# Shaping a nanobody against CopZ

The target was the copper chaperone CopZ from Syntrophomonadaceae.

Target sequence: MIKKLMVEGMSCQHCKNNIETVLKQMDGINKVTAYYNEGFVNVDFDNSQVKLEDIVDQIEDLGFDVKK

Starting nanobody, numbered sequentially rather than by an antibody scheme: EVQLVESGGGVVQPGGSLRLSCAASGFVDKNATEYWYRQAAGIERELIAYISYKGRIFYVDSVKGRFTISRDNSENTMYLQMNSLRAEDTGLYYCAREERSYDSEGKPRYYAIHWGQGTLVTVSS

In silico complex, binder last:
Amino acid sequence: MIKKLMVEGMSCQHCKNNIETVLKQMDGINKVTAYYNEGFVNVDFDNSQVKLEDIVDQIEDLGFDVKK
Amino acid sequence: EVQLVESGGGVVQPGGSLRLSCAASGFVDKNATEYWYRQAAGIERELIAYISYKGRIFYVDSVKGRFTISRDNSENTMYLQMNSLRAEDTGLYYCAREERSYDSEGKPRYYAIHWGQGTLVTVSS
């Protein structure tokens, strides 16, 4: 399952690296790419192992805001 | 502006332990996410652990089971207990803390991370 998440607060390379590092370690994440200039994160995940709400929660734990 | 000061770094043998501290002073938002990073020679600074403003704890796989992050909110201090240290753990360890800025209209314009100066950990036989 592929989702584009609109994320506020990503302003630099370290923000991108943190999101990608943290999400890549979650079971069921196949691929993640954060585009901090454009303000979104593309996530390819296995919905039987991880839920979108868990992915969103992880991003918000890092201090960023996910828009609906 | 928040000031972050790391301490507790040093030289230790493989298998040894160190406890790092990160003291925050100045403006301290108790609801901020706090991080530990490390930087080995020739490598970019890498995230190793955090404790979120909600109290969630994260470790990268390379330190999971060996490092323990904790926080004392009454002293505005975060700790990293490092056990079973290995030569590859050698590096400069930074604490960091999230920050937000707002424009004149009250909109979030920038999320940033404040960095400490770093404390050196050397694991050598």

Nothing was measured in a lab: every structure was predicted, and every effect was judged by computation.

## CDR2 and CDR3 along the target's acidic surface

My read on R56K/F58L/Y110I was probably no real difference in predicted affinity, so the starting design remained the baseline, the best design so far. K56 traded a salt bridge with target D61 for a hydrogen bond to target Q58, and the smaller L58 kept target V22 but lost Q25. I110 settled against target G63 and F64, which may have offset those losses.

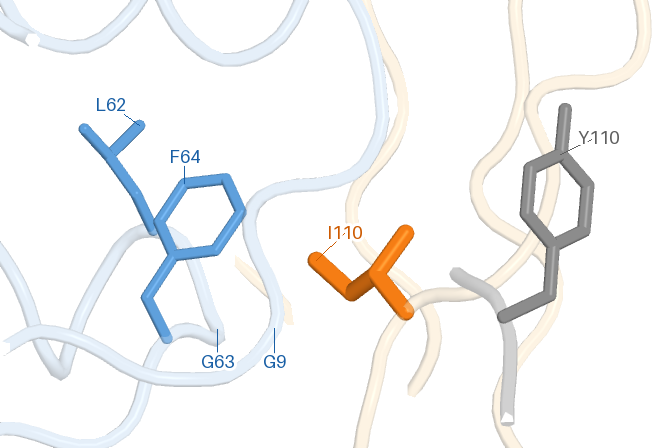
Y110I near target G9, L62, G63 and F64, with the old binder laid onto the new pose (old side chain gray, new orange, target residues blue). The close-ups each come from a single predicted structure, whose polar contacts are dashed; the text follows the consensus of the predictions, so the two can differ.

With K54R, the binder appeared to bind more tightly in the model, and this mutant became the baseline. In CDR2, K54 had only grazed target D61, whereas R54 lay against it and formed a salt bridge with target D57. Binder Y53 also gained contact with target D61. Since the charge was unchanged, arginine's longer reach and broader tip probably suited this acidic helix.

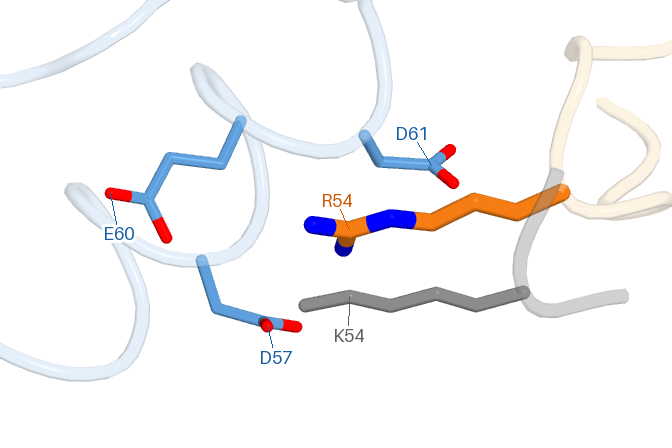
K54R beside target D57, E60 and D61.

The S52N/R100L/R109L mutant showed greatly reduced predicted binding and was dropped. S52 had hydrogen-bonded to target D61, and R100 to the backbone of target L62 and G63, while R109 had no stable partner. The mutant could not be placed reliably on CopZ, leaving no new contacts to explain the loss.

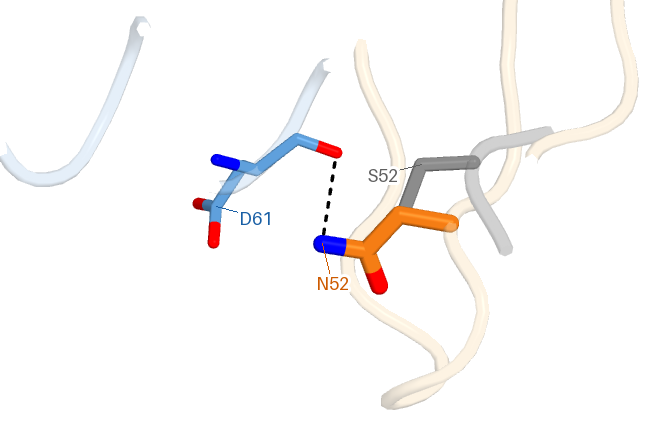
S52N beside target D61.

I read K107R as probably making no real difference to predicted affinity, and the baseline stood. In CDR3, K107 had formed salt bridges with target E8 and D65, and R107 held neither. A new bridge from binder R54 to target E60 may have compensated.

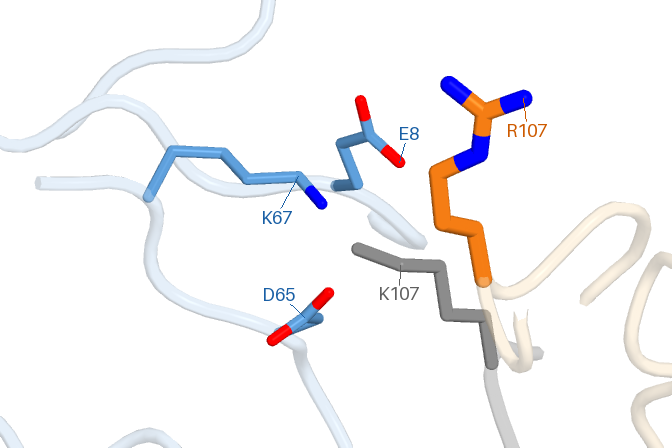
K107R with target E8, D65 and K67.

With D103T/K107R/R109L/Y110Q, the binder was predicted to bind more tightly, and all four edits were carried forward. This time R107 kept both salt bridges and also rested on target D65. Q110, replacing an unengaged tyrosine, met target F64 and hydrogen-bonded through its backbone to target S11. L109 only brushed target G9, and position 103 stayed free. The added contacts plausibly helped, though no single edit could be credited.

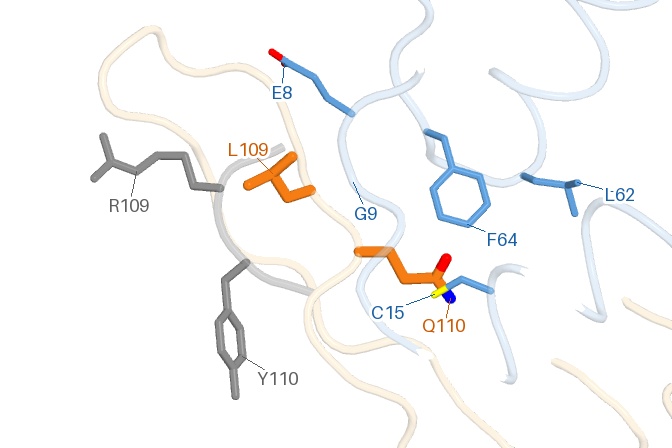
Y110Q and R109L near target E8, G9, C15, L62 and F64, with the old binder laid onto the new pose.

## CDR2 and the helix around target D61

The S52Y/R54H/R56N/Y111H mutant showed far weaker modelled binding and was discarded. It removed the S52 hydrogen bond to target D61 and two arginines that each paired with target D57 and D61. Y111 had merely skimmed target S11. No trustworthy pose emerged, so lost charge pairing was only a possible cause.

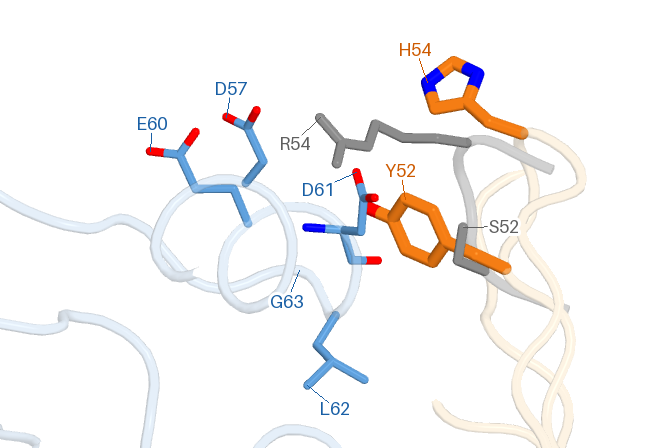
S52Y and R54H with target D57, E60, D61, L62 and G63.

My read on S52N/E98S/I113F was a probable loss in predicted affinity, leaving the baseline in place. S52 had both nestled against target D61 and hydrogen-bonded to it, but N52 bonded only to its backbone. Binder Y50, Y53 and R54 each lost a contact, suggesting that CDR2 had shifted. F113 lay on target H14 as isoleucine had, and S98 gave up just a faint contact with target L62.

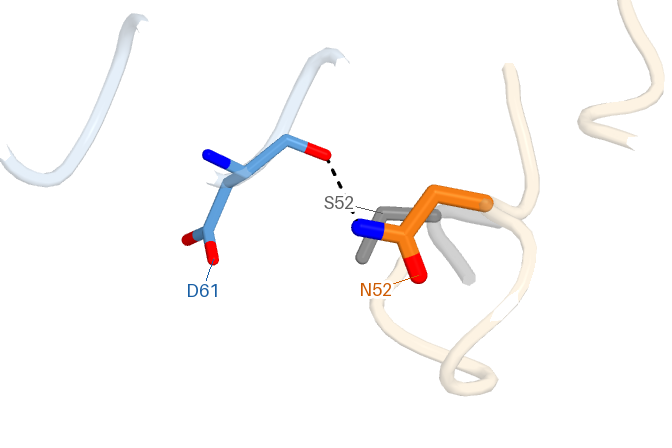
S52N next to target D61.

With S52V alone, the binder appeared to bind far less tightly in the model, so serine stayed. Valine has no hydroxyl to offer target D61, and its branched side chain needs more room. Either could have mattered, but the predicted complex was too uncertain to tell.

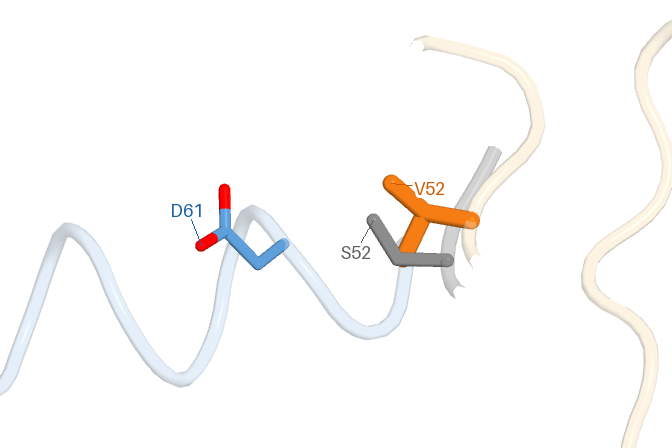
S52V beside target D61.

The Y50L mutant showed reduced predicted binding and was set aside. Y50 had spanned two target helices, touching V22 and L62 while hydrogen-bonding to Q58. Leucine reached only L62, and binder Y53 and R54 lost polar contacts. New packing by binder L47 and F58 did not make up the difference, suggesting that the site favored tyrosine's long ring and hydroxyl.

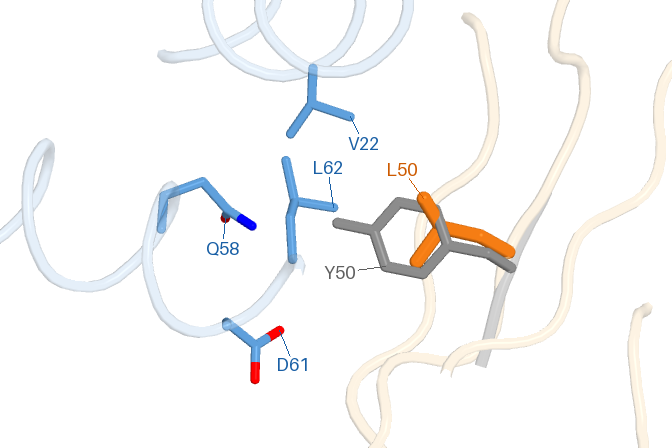
Y50L among target V22, Q58, D61 and L62.

I read S52N/Y102L/I113F as probably a large loss in computed affinity, and it was not kept. N52 again bonded only to the backbone of target D61, and binder R54 loosened its hold on that helix. F113 lost target H14, binder R107 lost its bridge to target E8, and position 102 had no steady contact before or after. The damage seemed to involve both loops.

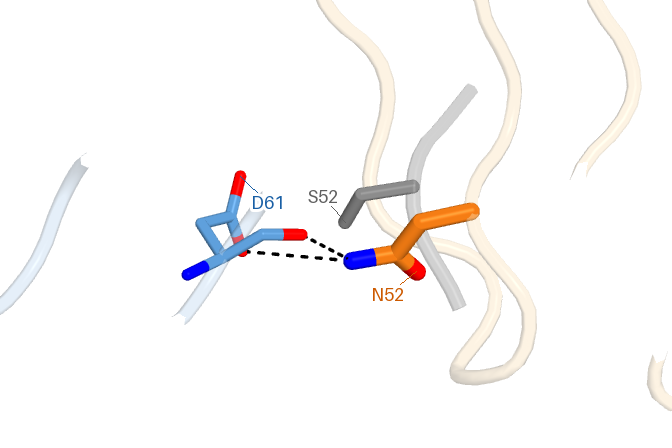
S52N shown with target D61.

## CDR3 around target G63 to D65, with CDR2 alongside

With E98S/R100L, the binder was predicted to hold CopZ more tightly, giving a new baseline. S98 lost a glancing contact with target L62, and L100 gave up arginine's hydrogen bond to the backbone of target G63. Binder Y53, R107 and I113 also lost contacts. However, L109 now lay on target F64 and D65, and Q110 made a backbone-to-backbone hydrogen bond with target G63, so the benefit may have come from reseating CDR3. Both edits had appeared in weaker mutants containing S52N: a poor combination need not condemn each member.

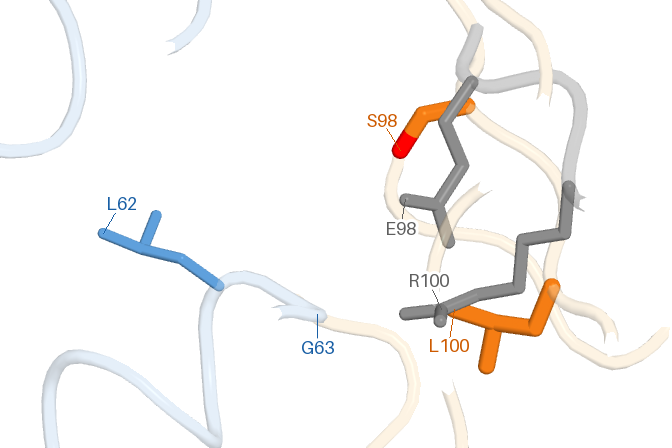
R100L and E98S near target L62 and G63.

The S52N/R107K/P108A/A112S mutant showed sharply reduced binding in the prediction and was rejected. K107 preserved the salt bridge with target D65, while positions 108 and 112 had little or no contact either way. N52 once more bonded to the backbone of target D61, as binder Y50 lost target V22 and binder Y53 lost target E60 and D61. That pattern pointed toward S52N, although it was never tried alone.

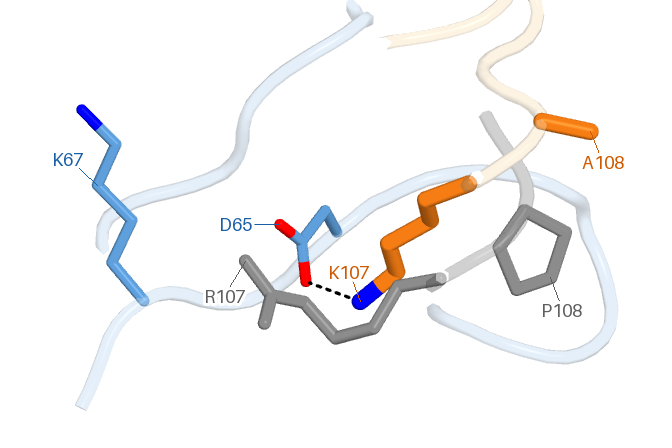
R107K and P108A with target D65 and K67.

My read on D29S/N31L/E105R was a probable gain in predicted affinity, and it became the baseline. E105 had lacked a stable partner, whereas R105 formed a salt bridge with target D65. Turning a negative charge positive beside an acidic strand was the likeliest explanation. The two CDR1 positions made no lasting target contact, but their share could not be separated.

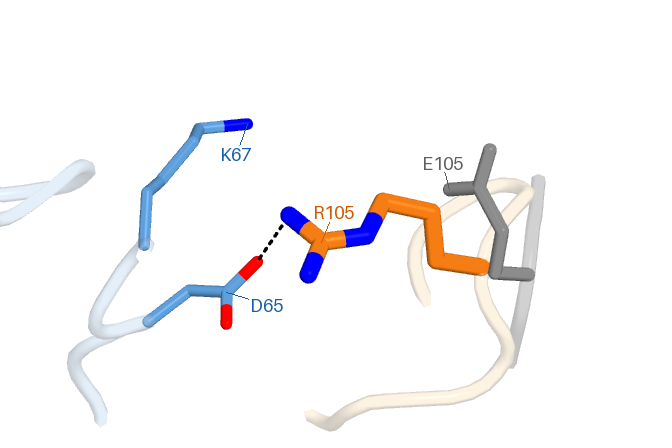
E105R near target D65 and K67.

With Y50L/R54N/R56S/L109I, the modelled binder appeared to bind less tightly, and the baseline held. L50 again reached only target L62. Neutral N54 and S56 could not replace the arginines' salt bridges, although N54 hydrogen-bonded to target D61, which binder S52 let go. I109 kept target E8 and G9 but lost F64 and D65, perhaps because isoleucine branches closer to the backbone.

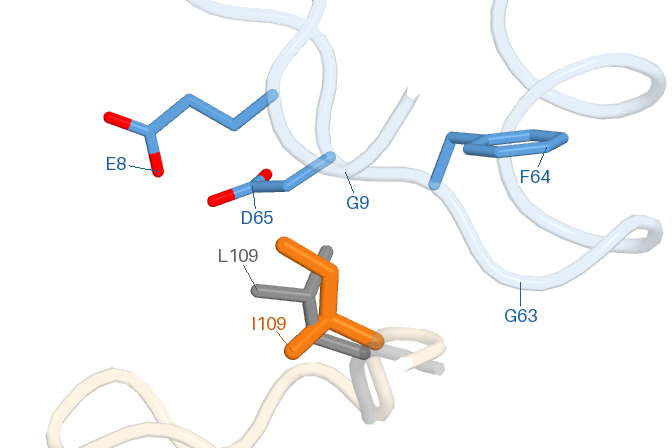
L109I among target E8, G9, G63, F64 and D65.

The P108S/L109Y mutant showed weaker computed binding and was not carried forward. L109 had touched target E8, G9, F64 and D65, but tyrosine engaged only D65, albeit with a hydrogen bond. Binder Q110 also lost its backbone bond to target G63. The bulkier ring, or the loss of proline's rigidity, may have unsettled the loop.

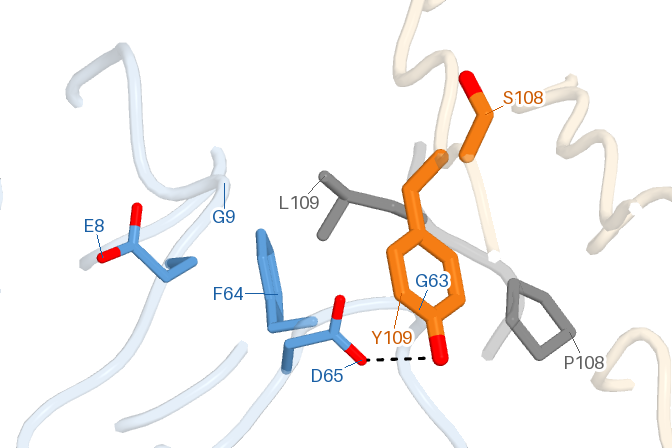
L109Y and P108S with target E8, G9, G63, F64 and D65.

I read R56N/R107Y/L109M/Q110L as a probable drop in predicted affinity, so the baseline was unchanged. N56 lost the salt bridge to target D57, and Y107 lost those to target E60 and D65. Neither M109 nor L110 retained contact with target F64, though the backbone bond to target G63 survived. Charge pairing and packing may both have contributed.

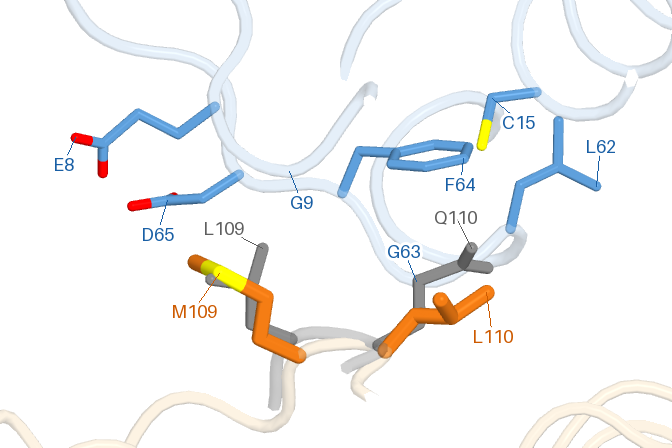
L109M and Q110L near target E8, G9, C15, L62, G63, F64 and D65.

With Y53D/R105D/L109R, the binder was expected to bind far less tightly, and the edits were dropped. D53 lost tyrosine's contacts with target E60 and D61, and D105 lost the bridge to target D65. Both aspartates were plausibly repelled by this acidic surface. R109 paired with target E8 but surrendered leucine's broad packing, while binder R54 lost its bridge to target D57.

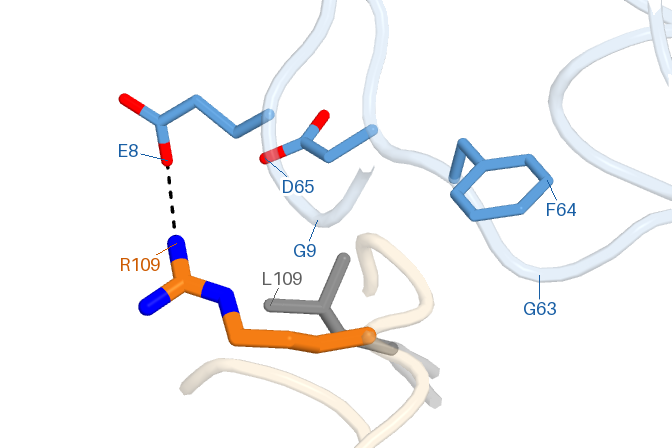
L109R among target E8, G9, G63, F64 and D65.

## The whole interface

The best design carried D29S/N31L/K54R/E98S/R100L/D103T/E105R/K107R/R109L/Y110Q. It was predicted to bind far better than the start, with a confidently modelled interface.

Final sequence: EVQLVESGGGVVQPGGSLRLSCAASGFVSKLATEYWYRQAAGIERELIAYISYRGRIFYVDSVKGRFTISRDNSENTMYLQMNSLRAEDTGLYYCARSELSYTSRGRPLQYAIHWGQGTLVTVSS

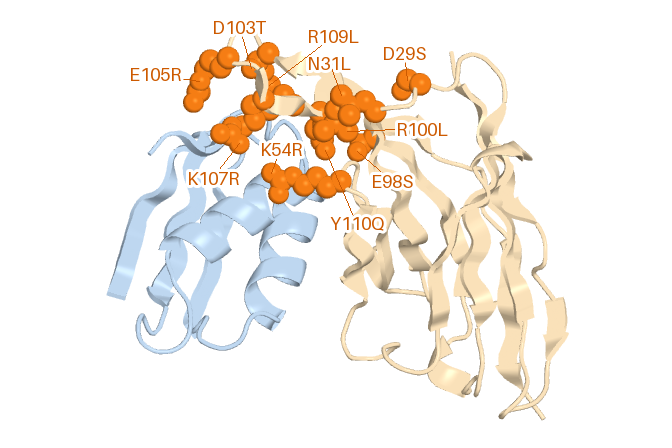
The final complex, with the target pale blue, the binder pale orange and side chains that differ from the start as orange spheres.

The predictions favored positive charge facing CopZ's acidic residues: arginines at binder positions 54 and 56 for target D57 and D61, and at 105 and 107 for the patch formed by target E60 and D65. In CDR2, they also favored a small serine at 52 and tyrosine at 50, with Y53 lying along the helix. In CDR3, they preferred leucine at 109 and glutamine at 110 against target F64, with S98 and L100 as a pair. Binder Y37, L47, F58, Y59, D61 and W115 lined the target's other helix, but their preferences went largely untested.

The predictions argued against enlarging binder S52 or shortening Y50 to leucine. On the less direct evidence of combined edits, they also disfavored neutralizing the salt-bridging arginines, replacing L109, or adding acidic side chains opposite an already acidic target.